# Designing a minibinder against a Pelagibacter biotin ligase

The target was biotin--[acetyl-CoA-carboxylase] ligase from an unclassified Candidatus Pelagibacter.

Target sequence: MDTLNINYDKINSTNLEAKNILLAHNVKKAVVTAEEQTSGKGRYGNKWISKKGNLYMSLVFQVKSYYHVKLLQFKILKLLKSVISNLLSEKTQIKVKYPNDILIQNRKVSGILVESINCYSKLYAIVGIGININNSPNTSKWKTIHLNKLLKIKVEPKEIEKKIRNKIKI

Starting binder: DDVEELIAEEVDKEEFIEIKDELSKSEGAVKDDDGDDEAMVGKLTEEDGYDILEFFVKEDGKIYHFKVRVKD

Predicted complex (target, then binder):
């Protein structure tokens, strides 16, 4: 069960590139990462400002139905909460804000963008993950936070990527 | 598979609107500000050892309402 794994220094968005890879290669699983995104996207056409120093990752899974896309979305959110929670002190408030966000102390540390596509007579989920690690640009709509603001021992985006991929087994 | 389906039913548009409206009033609910009928209205309730997830799926012109219990 081979996972196609591609990393970019700079790309438009990892979700868009994951779609392009899927259409070109008909893979069962893929992981696309980038150091920086020029056109990072959130839900409803919102922009995700994607400076270097954070994790920007898209996962591709074949799924059976749109019901399973919803279950996958929830599973990924709980997994992200677990990975992040294990880095924090036990007193630090962390919660899932369904359907897309992880909050620390009511500030957004991570978000996902789940998209689906039918191709090759199969349904695929494309799960875009953004995690604020070294910076967290504020927006007029959301208060944000990044992990290394809270941690005494700093973490790197690659360390967080590895933890997520190990838990998902991708 | 630690998922138990508490509700799994096809709903018509009137039922969807009614259930969506009730969900939007509860704590933890997500409202769609764009007015899109395919909006991903949903709710997560966390309980000791379980999560309750309520959501809609639109497929083939039909709308389905799900409420599931997921074990942590």
């Amino acid at each position: 069960m081979d996972t196609l794994n591609i990393n970019y220094d700079k790309i438009n968005s990892t979700n868009l590139e994951a779609k392009n890879i899927l259409l070109a290669h008909n893979v069962k699983k893929a992981v696309v990462t980038a150091e920086e995104q020029t056109s990072g996207k959130g839900r409803y056409g919102n922009k995700w400002i994607s400076k270097k120093g954070n994790l920007y990752m898209s996962l591709v899974f074949q799924v059976k139905s749109y019901y399973h896309v919803k279950l996958l979305q929830f599973k990924i959110l709980k997994l992200l909460k677990s990975v992040i929670s294990n880095l924090l002190s036990e007193k630090t408030q962390i919660k899932v804000k369904y359907p897309n966000d992880i909050l620390i102390q009511n500030r957004k540390v991570s978000g996902i963008l789940v998209e689906s596509i039918n191709c090759y007579s199969k349904l695929y989920a494309i799960v875009g993950i953004g995690i604020n690690i070294n910076n967290s640009p504020n927006t007029s709509k959301w208060k944000t936070i990044h992990l290394n603001k809270l941690l005494k021992i700093k973490v790197e985006p690659k360390e967080i990527e590895k933890k997520i991929r190990n838990k998902i087994k991708i | 598979d630690d998922v138990e389906e508490l509700i799994a039913e096809e709903v018509d548009k009137e039922e969807f609107i009614e259930i969506k409206d009730e969900l939007s009033k509860s704590e933890g609910a997500v409202k769609d500000d764009d007015g899109d009928d395919e909006a991903m209205v949903g709710k997560l309730t966390e309980e000791d050892g379980y999560d309750i997830l309520e959501f809609f799926v639109k497929e083939d012109g039909k709308i389905y309402h799900f409420k599931v219990r997921v074990k942590d």

All structures and binding effects described here were predicted by computation, not measured at the bench.

## 1. Asp51Tyr

Asp51Tyr was predicted to bind more weakly than the starting design. On the binder's third strand, Asp51 had rested against target Phe74 and formed a salt bridge with target Lys78. Tyrosine still touched Lys78 but could not pair with its charge. The pose shifted, and binder Glu5 lost its hydrogen bond to target Tyr67.

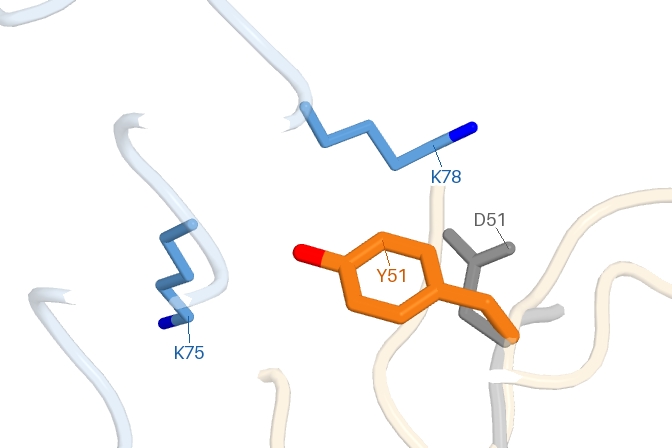
Asp51Tyr near target Lys75 and Lys78, with the old binder laid onto the new pose; old side chains are gray, new ones orange and target residues blue. Only one of the repeated predictions is pictured each time, with dashes for its possible hydrogen bonds; some don't hold up in repeat predictions, and the text doesn't count them.

## 2. Glu59Met/Phe66Glu

Predicted affinity was far lower for Glu59Met/Phe66Glu. Binder Glu59 had lain against target Tyr66, and binder Phe66, on the fourth strand, against target Tyr67. The mutant could not be placed reliably. Swapping an aromatic ring for a charge may have been costly, but neither change was tested alone.

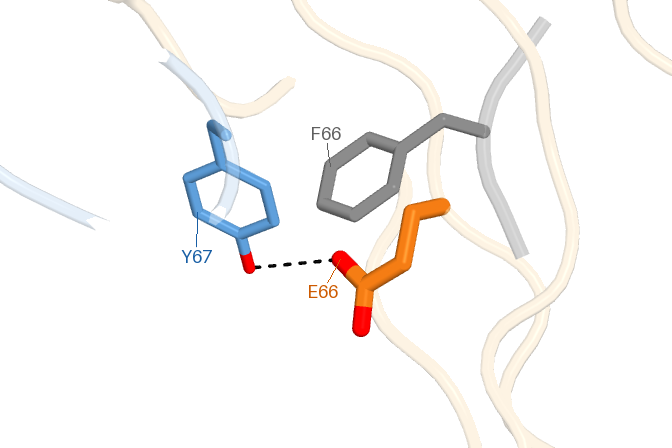
Phe66Glu beside target Tyr67.

## 3. Lys31Pro

Lys31Pro was predicted to bind more tightly and became the running best. The lysine, in a binder loop, had made no lasting contact, and proline only grazed target Arg43, Tyr44 and Pro99, while binder Leu44 lost touch with target Val96. Such light contacts explain little; proline may instead have stiffened the loop in a useful shape.

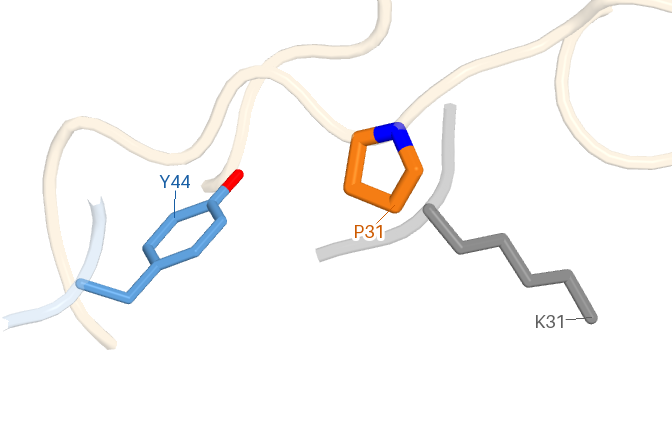
Lys31Pro near target Tyr44.

## 4. Phe55Tyr

The predicted effect of Phe55Tyr was strongly negative. Phe55, on the third strand, had nestled against Tyr67, Lys70 and Leu71 of the target helix. Tyrosine traded Leu71 for Phe74, and neighbouring contacts rearranged, with binder Asp51 and Val70 both leaving target Phe74. The added hydroxyl probably suited this largely nonpolar spot poorly.

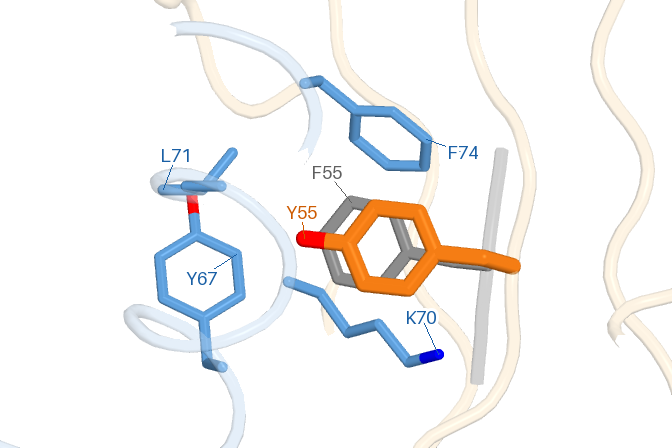
Phe55Tyr among target Tyr67, Lys70, Leu71 and Phe74.

## 5. Gly42Ser

With Gly42Ser, predicted affinity was higher, and the change joined Lys31Pro in the running best. The loop glycine had only brushed target Tyr98. Serine both leaned on that tyrosine and hydrogen-bonded to it, suggesting that a small polar side chain fitted the space well.

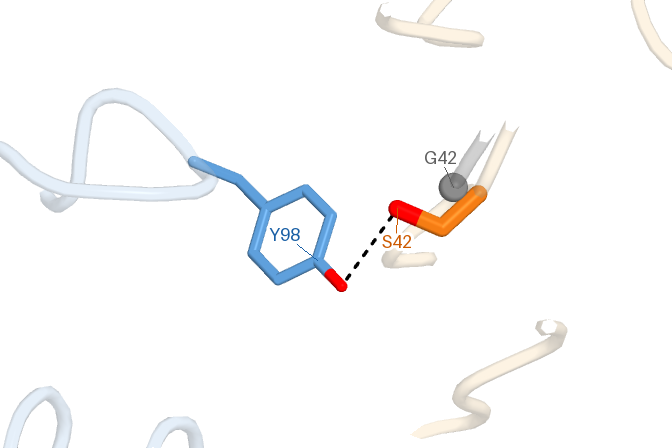
Gly42Ser beside target Tyr98.

## 6. Ala29Ser/Phe66Tyr

Ala29Ser/Phe66Tyr was predicted to bind about as well as the running best, so it was not kept. Binder loop position 29 made no lasting contact either way, and tyrosine at 66 met target Tyr67 as phenylalanine had. A salt bridge appeared between binder Asp2 and target Lys75, without net benefit.

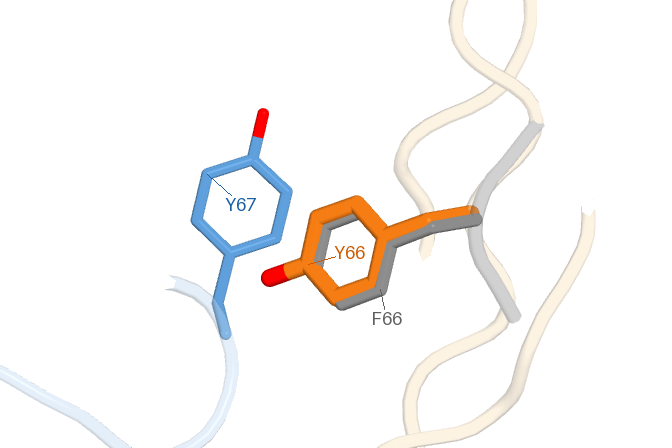
Phe66Tyr beside target Tyr67.

## 7. Leu44Met

Leu44Met left predicted affinity essentially unchanged and was set aside. On the binder's second strand, methionine contacted target Phe74 and Tyr98 just as leucine had. Either aliphatic side chain seemed able to serve these rings.

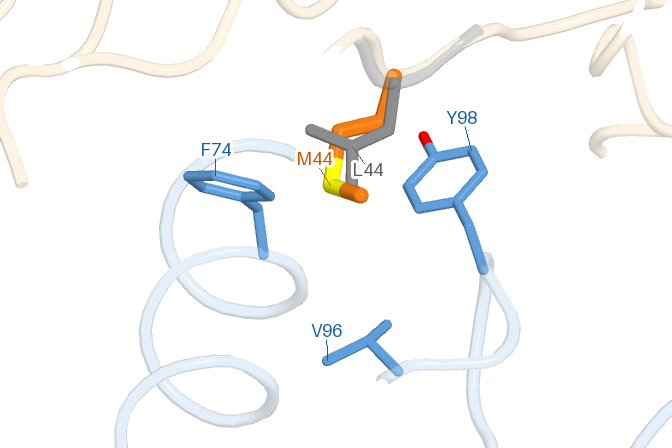
Leu44Met with target Phe74, Val96 and Tyr98.

## 8. Phe55Tyr

Tried again, now alongside Ser42, Phe55Tyr was predicted to bind much worse than the running best. Both rings touched target Tyr67 and Lys70, so the contacts did not explain the drop. A cost for burying the hydroxyl would fit both attempts.

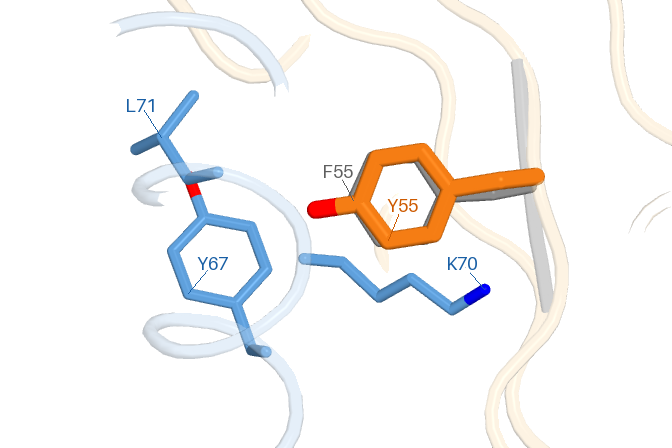
Phe55Tyr with target Tyr67, Lys70 and Leu71.

## 9. Leu44Phe/Glu46Phe

For Leu44Phe/Glu46Phe, two second-strand changes, the predicted effect was negative. Phe44 kept leucine's contacts with target Phe74 and Tyr98, but Phe46 gave up the glutamate's salt bridge to target Lys78 and found no steady partner. Binder Asp72 paired with that lysine instead. Either the lost bridge or extra bulk at 44 could have been responsible.

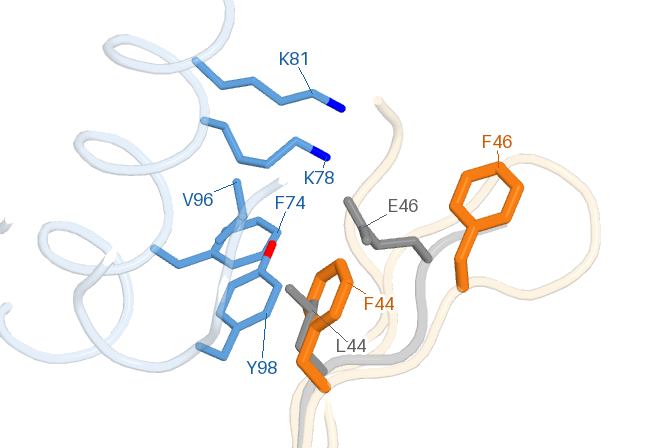
Leu44Phe/Glu46Phe with target Phe74, Lys78, Lys81, Val96 and Tyr98.

## 10. Val30Ile

Val30Ile was predicted to bind far more weakly. Both residues, in the binder loop, sat against target Tyr98 and Pro99. In the mutant, however, binder Ser42 and Leu53 lost hold of Tyr98, hydrogen bond included, although Asp33 gained a backbone hydrogen bond to target Tyr44. Isoleucine's extra carbon may have crowded a snug site.

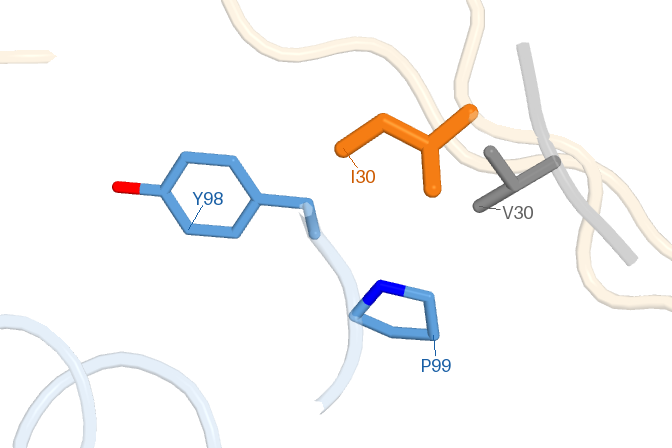
Val30Ile beside target Tyr98 and Pro99.

## 11. Asp51Tyr/Phe66Tyr

Predicted affinity hardly moved with Asp51Tyr/Phe66Tyr, and the running best stood. Binder Tyr66 preserved the contact with target Tyr67, and Tyr51 this time touched both target Phe74 and Lys78. Binder positions 46 and 51 lost their salt bridges to Lys78, while binder Lys71 gained a backbone hydrogen bond to it. That bond and the retained Phe74 contact may have made the outcome milder than in mutant 1.

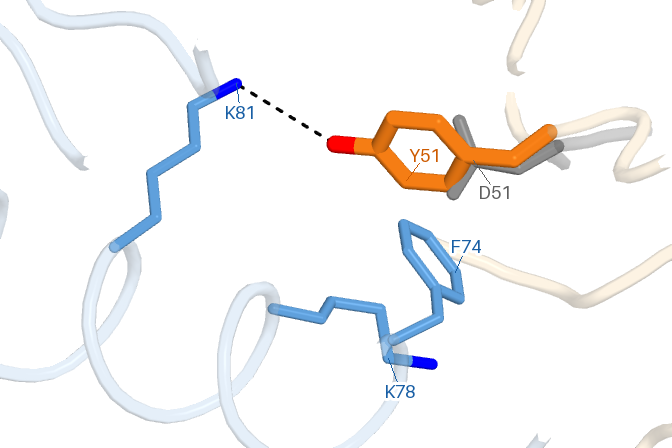
Asp51Tyr with target Phe74, Lys78 and Lys81.

## 12. Glu5Ala/Asp33Ser

Glu5Ala/Asp33Ser had a roughly neutral predicted effect and was not carried forward. Alanine removed the first strand's hydrogen bond and packing with target Tyr67, while loop position 33 still skimmed target Arg43 and Tyr44. Binder Asp2 again paired with target Lys75. Glu5 thus appeared dispensable, at least in this combination.

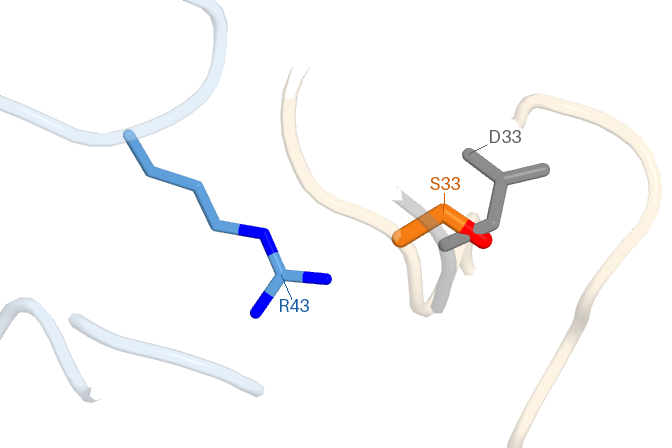
Asp33Ser near target Arg43.

## 13. Val57Gly/Phe66Asp

Val57Gly/Phe66Asp was predicted to bind far worse. Binder Val57, on the third strand, had covered target Tyr66, and binder Phe66 had covered Tyr67; the mutant yielded no trustworthy placement. As in mutant 2, an acid had replaced the ring at 66, but glycine also removed packing and may have loosened the strand.

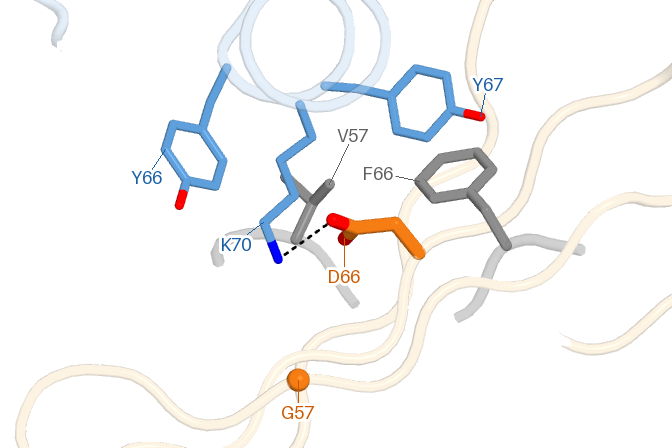
Val57Gly/Phe66Asp with target Tyr66, Tyr67 and Lys70.

## 14. Glu5Met/Val30Ile

Predicted affinity was much lower with Glu5Met/Val30Ile. Met5 touched target Tyr67 without the glutamate's hydrogen bond, and Ile30 kept target Tyr98 but lost Pro99. Binder Ser42 and Leu53 again came away from Tyr98. Since Val30Ile alone had done similar damage, it was the likelier cause.

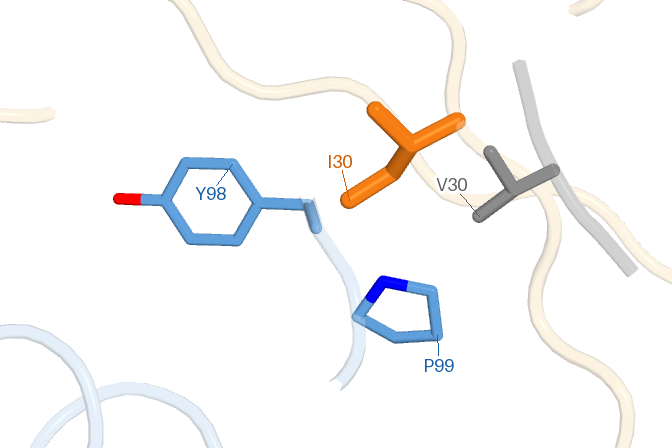
Val30Ile near target Tyr98 and Pro99.

## 15. Glu5Leu/Ser42Gly

Glu5Leu/Ser42Gly had a large negative predicted effect. Leu5 lay against target Tyr67 but could not hydrogen-bond, and Gly42 abandoned target Tyr98. The pose moved, separating binder Val30 from target Pro99, Asp32 from target Lys70 and Leu44 from target Phe74. The result agreed with serine's benefit in mutant 5, though Leu5 may also have contributed.

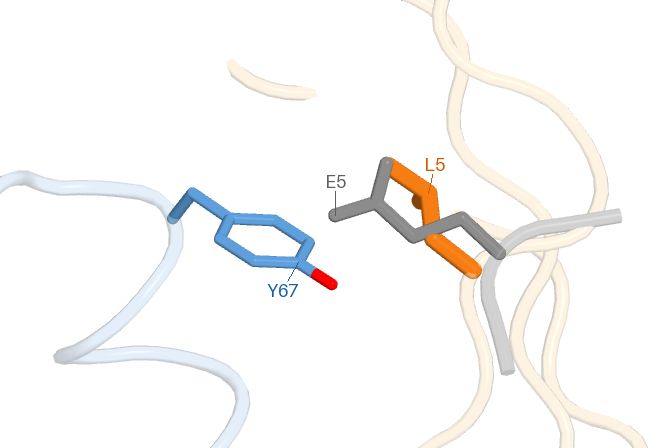
Glu5Leu beside target Tyr67.

## 16. Gly35Phe

Gly35Phe was predicted to bind neither better nor worse, and the running best was retained. The loop glycine had no steady partner, whereas phenylalanine reached target Lys70. Binder Asp34 also formed a salt bridge with that lysine, and Asp33 met target Tyr44. Why these additions brought no gain was unclear.

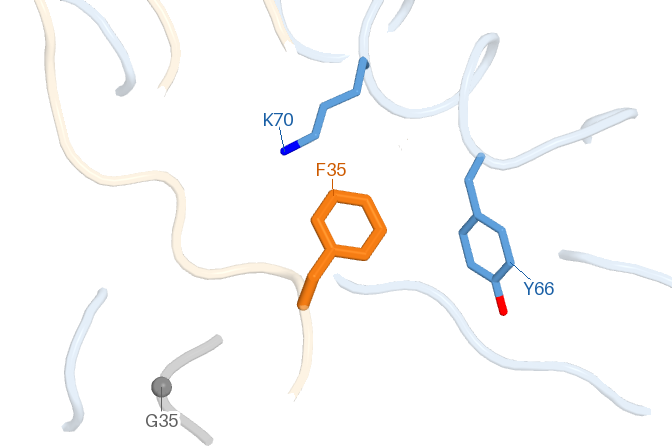
Gly35Phe with target Tyr66 and Lys70, the old binder laid onto the new pose.

## 17. Met40Phe/Phe66Tyr

Met40Phe/Phe66Tyr was predicted to bind better, and both changes entered the running best. Binder loop position 40 had no lasting target contact before or after, and the ring at 66 stayed on target Tyr67. Elsewhere, binder Asp2 paired with target Lys75, and Glu59 hydrogen-bonded to the backbone of target Tyr66. Earlier pairs containing Phe66Tyr had been neutral, so Phe40 may have helped indirectly, but it was never tested alone.

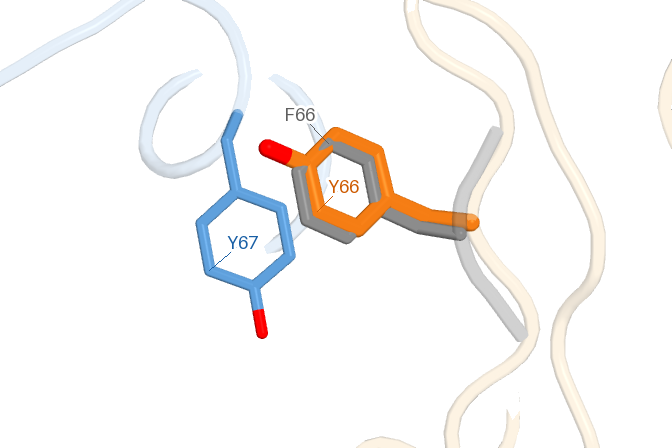
Phe66Tyr next to target Tyr67.

## 18. Asp32Ile

With Asp32Ile, predicted affinity was far lower, and the change was dropped. The loop aspartate had formed a salt bridge with target Lys70; isoleucine made no lasting contact. Binder Ser42 also lost target Tyr98, and Asp2 lost target Lys75, despite new contacts from binder Ala39 and Asp72. The salt bridge may have anchored the loop and, through it, the wider interface.

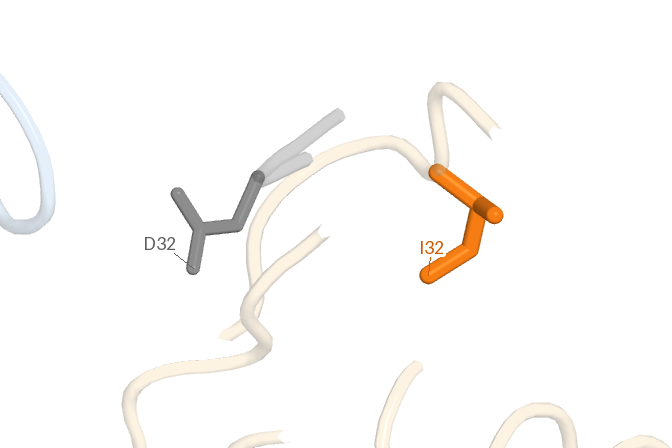
Asp32Ile, with the old binder laid onto the new pose and no target residue close enough to draw.

## The final design

The best design overall was mutant 17, carrying Lys31Pro/Met40Phe/Gly42Ser/Phe66Tyr. It was predicted to bind far more tightly than the starting binder, with a confidently modelled interface.

Final binder: DDVEELIAEEVDKEEFIEIKDELSKSEGAVPDDDGDDEAFVSKLTEEDGYDILEFFVKEDGKIYHYKVRVKD

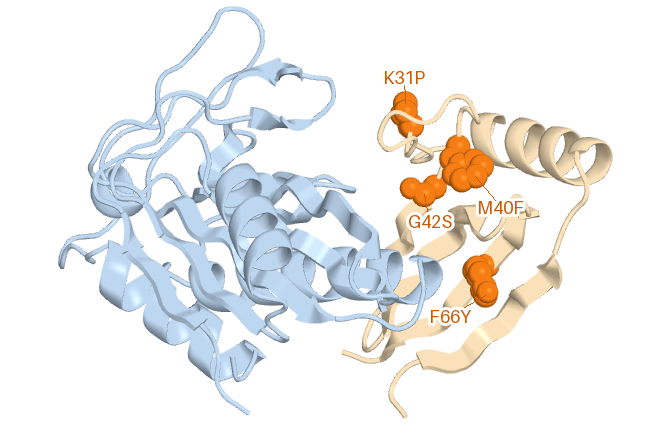
The final complex, with the target pale blue, the binder pale orange and side chains that differ from the start as orange spheres.

## What this target wants from a binder

The predictions favored a largely nonpolar strand surface against the target's aromatic residues. Binder Leu44, Leu53 and Val70 covered target Phe74, Val57 covered target Tyr66, and Phe55 and an aromatic ring at 66 met target Tyr67. Position 44 accepted leucine or methionine and position 66 phenylalanine or tyrosine, but position 55 needed phenylalanine rather than tyrosine.

Around target Tyr98 and Pro99, they favored small, closely fitting binder residues: valine at 30 and a hydrogen-bonding serine at 42, with proline at 31 nearby. Acidic binder residues complemented the target's lysines, most clearly Asp32 with Lys70. Glu46 and Asp51 paired with Lys78, though their loss was tolerated in one mutant.

The changes to avoid were isoleucine at 30 or 32, tyrosine at 55 and a return to glycine at 42. Acids at 66 and glycine at 57 were also suspect, although they appeared only in double mutants.